# Fitting a nanobody to a fungal calponin-homology domain

The site posed a problem of mixed chemistry: acidic and basic side chains lay among tyrosines and small nonpolar groups, spread over helices and loops. A binder had to accommodate those charges while covering the surface between them. The target was a calponin-homology (CH) domain-containing protein from a fungus of uncertain classification, and the binder was a 123-residue nanobody. Every structure and binding outcome here came from computation rather than experiment.

Target sequence: MERRNIQVYEYLCHIGEAKDWLETCIEEEIAPIDKIEQSLRDGVIIAKIARIYEPSSVKKIFQDPRIQYRHSDNINYFLDAIRKIGLPENFHFELTDLYAKKNLPKVIYCIHALGYLLK

Starting nanobody: QVQLVETGGGLVQAGGSLRLSCVASGGDFLPLETGWFRQAPGKERDFVAGIDMIDGGTYYQDSVKGRFTISRDNAKNTVYLQMNSLKPEDTAVYYCKAGVYDYDSRRYYPGVWGRGTLVTVSS

Residues are numbered sequentially along each chain, not by an antibody scheme. Each trial changed the working design, the best one up to that point.

## Trial 1: Gly99His

Binder Gly99, in CDR3, had no persistent contact with the target. Once Gly99His was introduced, the nanobody was predicted to bind more loosely, and the change was dropped. The variant could not be placed reliably, so no contacts explained the loss.

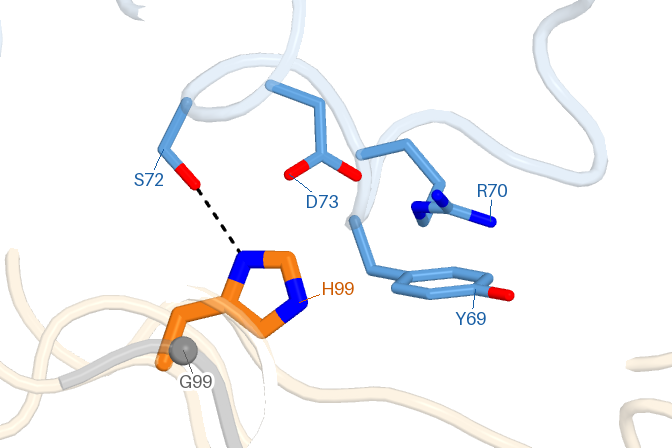
Gly99His near target Tyr69, Arg70, Ser72 and Asp73, with the old residue gray, the new one orange and target residues blue. Each close-up shows one of several predicted models, with close polar atoms joined by dashes; the discussion ignores those that don't recur across predictions.

## Trial 2: Leu30Asp

Binder Leu30, in CDR1, grazed target Thr96 and Ala100. Owing to Leu30Asp, the modelled complex weakened, and leucine stayed. The binding geometry was uncertain, but a carboxylate may have been poorly suited to this largely nonpolar spot.

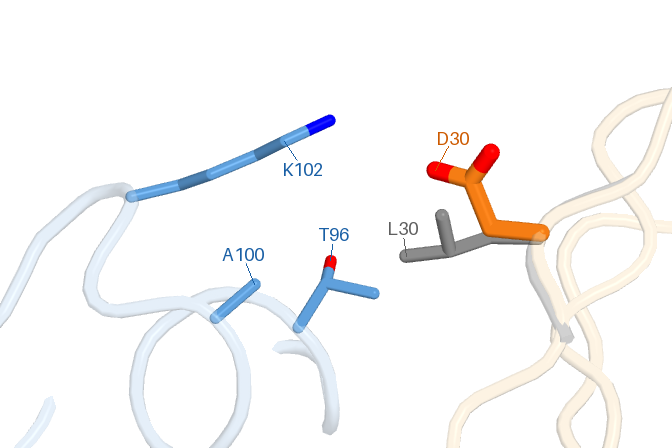
Leu30Asp, overlaid on the earlier pose, with target Thr96, Ala100 and Lys102.

## Trial 3: Leu30Phe

Leu30Phe put an aromatic ring in place of the same leucine beside target Thr96 and Ala100. Versus the working design, it was predicted to bind about equally well and was not kept. Phenylalanine made no lasting contact. Binder Glu33 gained packing against target His71, while binder Asp52 lost its hydrogen bond to target Tyr99. Position 30 seemed to tolerate another hydrophobic residue without profiting from it.

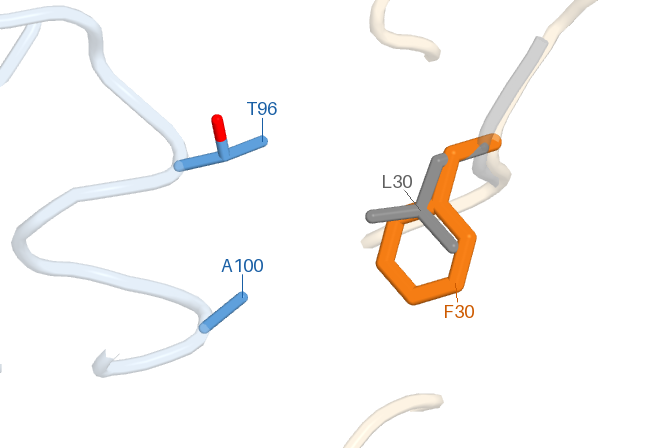
Leu30Phe with target Thr96 and Ala100.

## Trial 4: Tyr101Trp

Binder Tyr101, in CDR3, hydrogen-bonded to target Glu94 and rested against Thr96. What Tyr101Trp produced was tighter predicted binding, and it entered the working design. Tryptophan lay across target Glu94, Leu95 and Thr96. Its broader ring probably repaid the loss of both the tyrosine's hydrogen bond and one from binder Tyr108 to target Ser72.

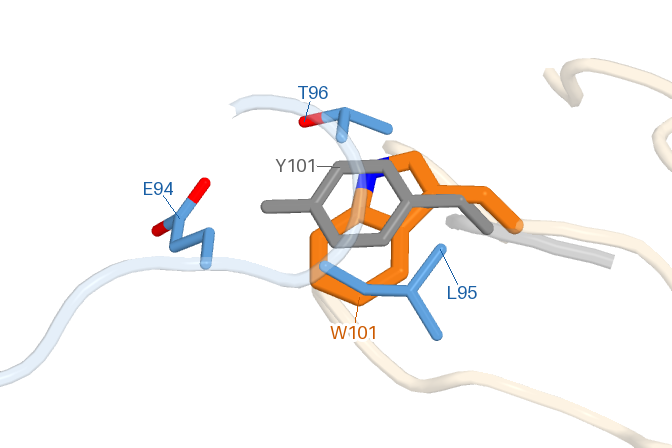
Tyr101Trp with target Glu94, Leu95 and Thr96.

## Trial 5: Tyr103Arg

Binder Tyr103, in CDR3, now only brushed target Lys102. With Tyr103Arg in place, the nanobody was expected to bind much as before, and tyrosine was retained. Arginine found no steady partner, suggesting that this position contributed little.

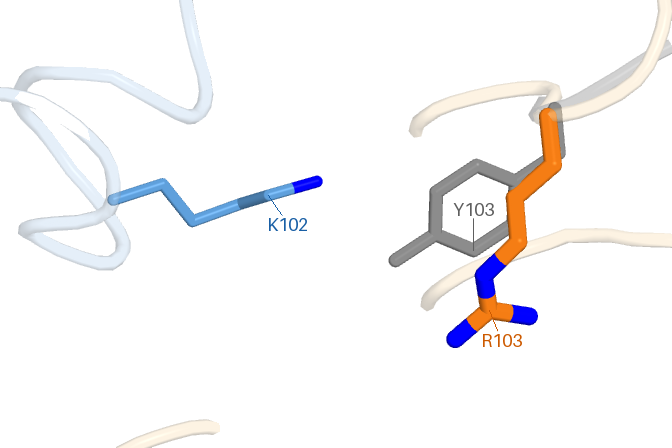
Tyr103Arg with target Lys102.

## Trial 6: Asp55Glu

Binder Asp55, in CDR2, formed a salt bridge with target Arg41. Owing to Asp55Glu, the computed complex strengthened, and the change was carried forward. Glutamate packed against and formed salt bridges with both Arg41 and Lys101 of the target, and hydrogen-bonded to its Gln38. The extra methylene probably let the same charge reach both basic residues.

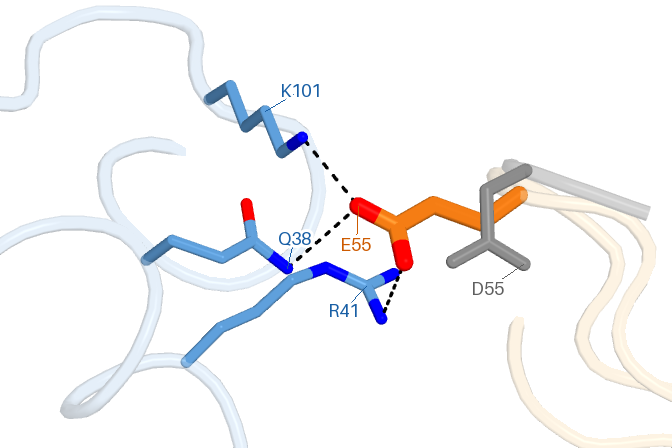
Asp55Glu with target Gln38, Arg41 and Lys101.

## Trial 7: Ile54Val

Binder Ile54, in CDR2, sat against target Tyr99 and Ala100. Versus the working design, Ile54Val was predicted to bind better, and it was kept. Valine touched the same residues, while binder Glu55 lost its hydrogen bond to target Gln38. The contacts did not explain the gain, though the shorter branched side chain may have fitted more comfortably.

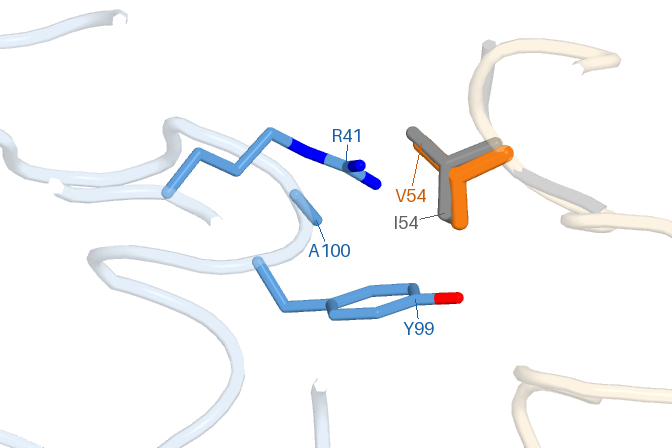
Ile54Val with target Arg41, Tyr99 and Ala100.

## Trial 8: Gly57Met

Binder Gly57, in CDR2, made glancing contact with target Tyr69. What Gly57Met produced was weaker predicted binding, so glycine remained. Methionine only skimmed target Arg41 and Tyr69, and binder Glu33 lost its hydrogen bond to target Tyr99. The added bulk may have disturbed nearby contacts while offering little packing of its own.

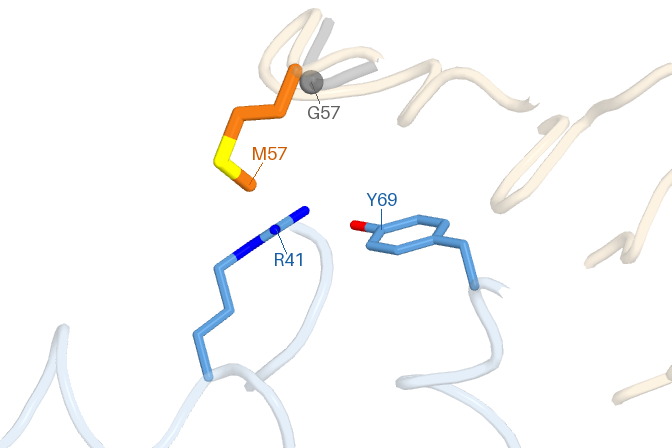
Gly57Met with target Arg41 and Tyr69.

## Trial 9: Gly99His

Binder Gly99 still lacked a steady target contact when Gly99His was tried again, now alongside Trp101, Glu55 and Val54. Once histidine was installed, predicted binding stayed about the same, and the change was not kept. Binder His99 and Tyr108 each gained a hydrogen bond to target Ser72, perhaps merely offsetting the cost of displacing water. The contrast with trial 1 suggested that tolerance for histidine depended on the rest of the binder.

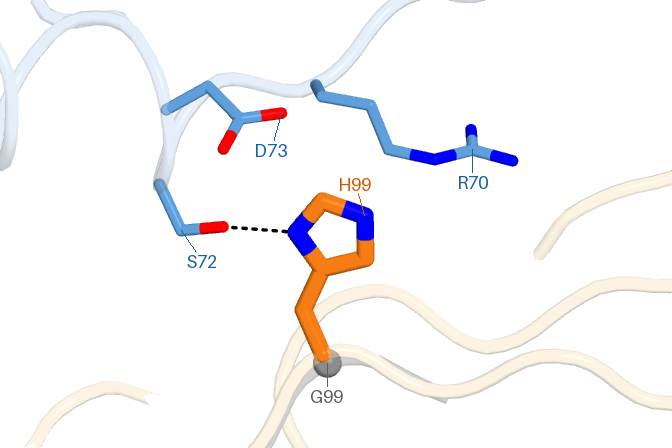
Gly99His with target Arg70, Ser72 and Asp73.

## Trial 10: Tyr108Arg

Binder Tyr108, in CDR3, lay against target Ser72, Asp73, Asn76 and Leu95 and hydrogen-bonded to Asp73. Owing to Tyr108Arg, the modelled complex weakened, and tyrosine stayed. Arginine touched the same residues, with a salt bridge to Asp73 and a hydrogen bond to Ser72. However, binder Asp52 lost its hydrogen bond to target Tyr99, and binder Val54 lost contact with target Ala100. A rigid ring may have seated the nanobody better than a flexible, charged chain.

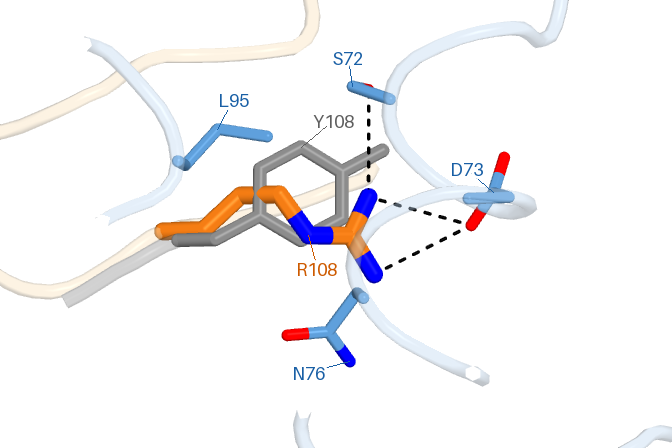
Tyr108Arg with target Ser72, Asp73, Asn76 and Leu95.

## Trial 11: Glu55Asp

Glu55Asp shortened the binder residue that packed against target Arg41 and formed salt bridges with Arg41 and Lys101. Versus the working design, it was predicted to bind worse, and glutamate was retained. Aspartate kept only the Arg41 bridge. Binder Asp52 gained packing against target Tyr99, but binder Glu33 lost its hydrogen bond to that residue. As in trial 6, reach appeared to matter.

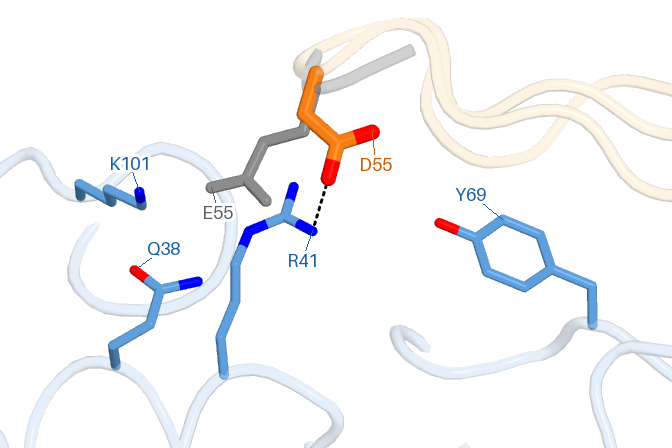
Glu55Asp with target Gln38, Arg41, Tyr69 and Lys101.

## Trial 12: Trp101Ser

Binder Trp101 covered target Glu94, Leu95 and Thr96. What Trp101Ser produced was far weaker predicted binding, and it was discarded. No dependable arrangement of the complex emerged, but serine was presumably too small to replace the ring's packing.

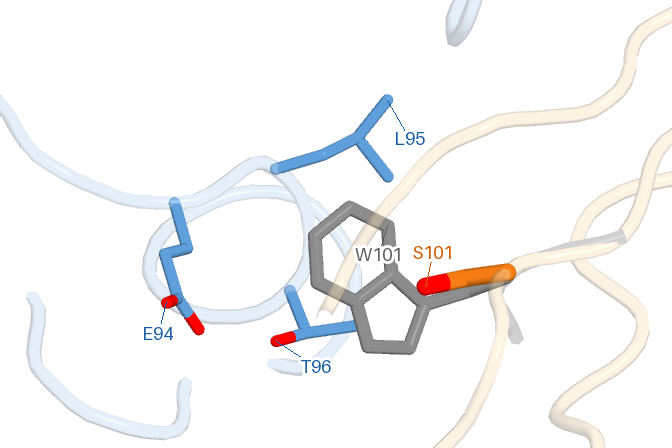
Trp101Ser, overlaid on the earlier pose, with target Glu94, Leu95 and Thr96.

## Trial 13: Val54Ala

Binder Val54 nestled against target Tyr99 and Ala100. Once Val54Ala was made, the nanobody was predicted to bind much more loosely, so valine stayed. Alanine reached only Tyr99, and binder Glu33 lost its hydrogen bond to that target residue. A lone methyl group probably left the space underfilled.

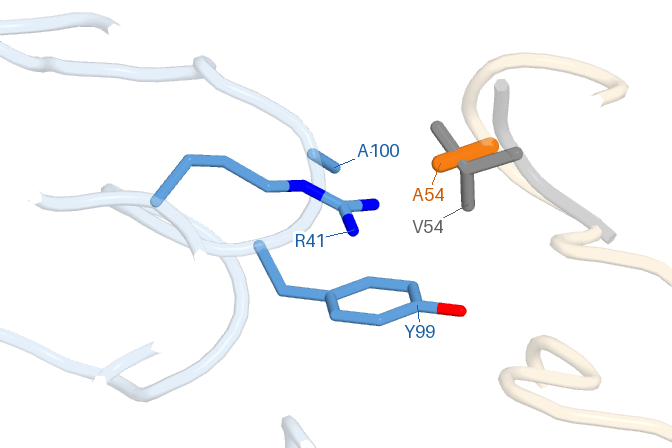
Val54Ala with target Arg41, Tyr99 and Ala100.

## Trial 14: Val54Ser

Val54Ser put a small polar group in place of the same valine against target Tyr99 and Ala100. Owing to this change, the computed complex weakened greatly, and it was dropped. As with alanine, the Ala100 contact and binder Glu33's hydrogen bond to target Tyr99 disappeared, although binder Tyr108 regained its bond to target Ser72. A hydroxyl apparently could not substitute for nonpolar bulk.

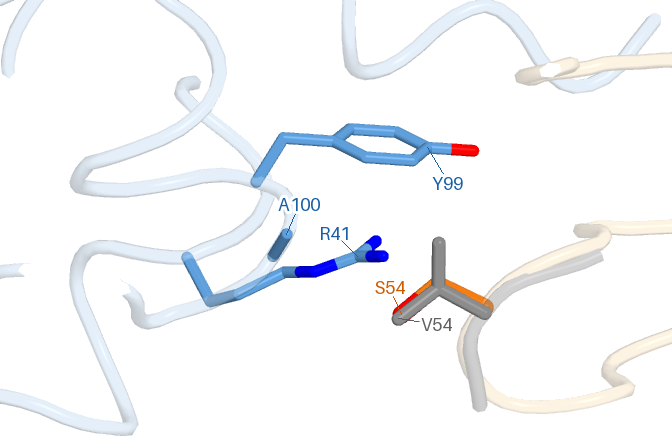
Val54Ser with target Arg41, Tyr99 and Ala100.

## Trial 15: Arg106Tyr

Binder Arg106, in CDR3, formed a salt bridge with target Glu94. Versus the working design, Arg106Tyr was predicted to bind far worse, and arginine was kept. Tyrosine scarcely reached Glu94, and binder Val54 lost contact with target Ala100. Removing the charge pair was the likeliest cause.

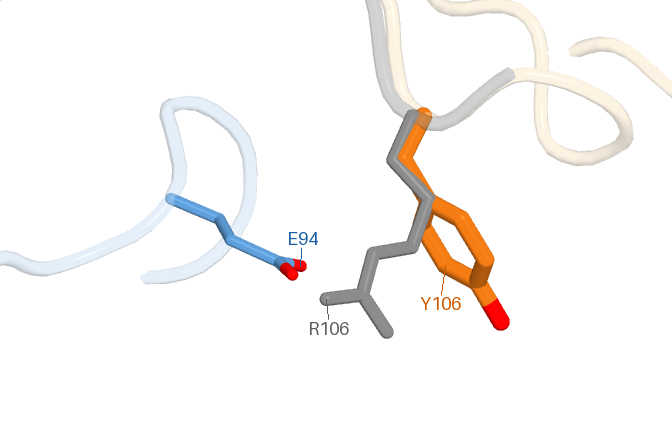
Arg106Tyr with target Glu94.

## Trial 16: Trp101Leu

Trp101Leu swapped the binder's ring over target Glu94, Leu95 and Thr96 for an aliphatic side chain. What it produced was much weaker predicted binding, and tryptophan remained. The variant's placement was too uncertain to interpret. Taken with the tyrosine and serine results, this suggested a need for broad aromatic surface that hydrophobicity alone could not meet.

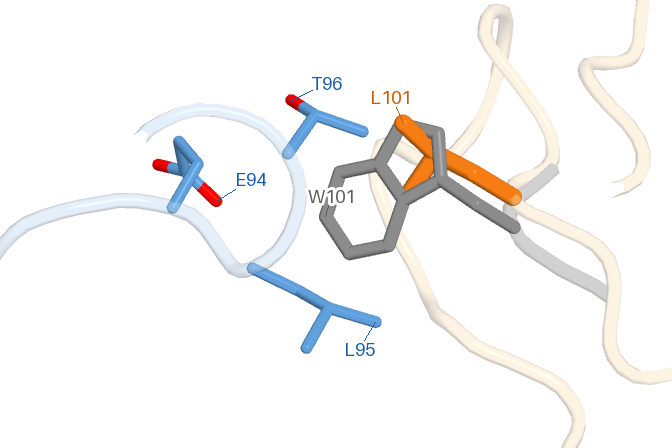
Trp101Leu, overlaid on the earlier pose, with target Glu94, Leu95 and Thr96.

## The final design

The best design carried Ile54Val, Asp55Glu and Tyr101Trp. It was predicted to bind far better than the starting nanobody, with moderate confidence in the modelled interface.

Final nanobody: QVQLVETGGGLVQAGGSLRLSCVASGGDFLPLETGWFRQAPGKERDFVAGIDMVEGGTYYQDSVKGRFTISRDNAKNTVYLQMNSLKPEDTAVYYCKAGVWDYDSRRYYPGVWGRGTLVTVSS

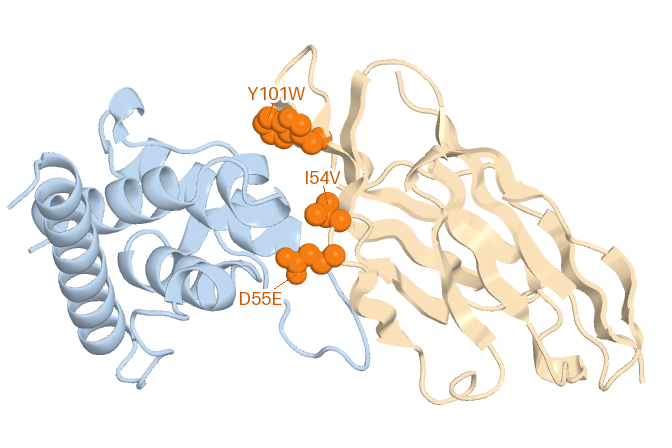
The final complex, with the target pale blue, the binder pale orange and the side chains from Ile54Val, Asp55Glu and Tyr101Trp as orange spheres.

## What this target wants

In CDR3, the predictions favored a large aromatic at binder position 101, best of all tryptophan, over target Glu94, Leu95 and Thr96. They also favored Arg106 paired with target Glu94, and Tyr108 against target Ser72, Asp73, Asn76 and Leu95. In CDR2, they favored a compact, branched hydrophobic residue at 54 against target Tyr99 and Ala100, and an acid at 55 long enough to span target Arg41 and Lys101.

Other binder contacts were modelled but never varied. Glu33 hydrogen-bonded to target Ser72, Tyr99 and the backbone of His71 and Ser72, while Asp52 paired with target Arg41. Binder Leu32, Phe47 and Tyr59 supplied packing against target Leu95 and Tyr99, Ile67, and Pro65 and Tyr69, respectively.

The predictions argued against small residues at binder 54, serine or leucine at 101, aspartate at 30 or 55, methionine at 57 and loss of the charge at 106. New polar contacts were no guarantee of progress: histidine at 99 was at best neutral, and arginine at 108 lowered predicted binding despite its salt bridge.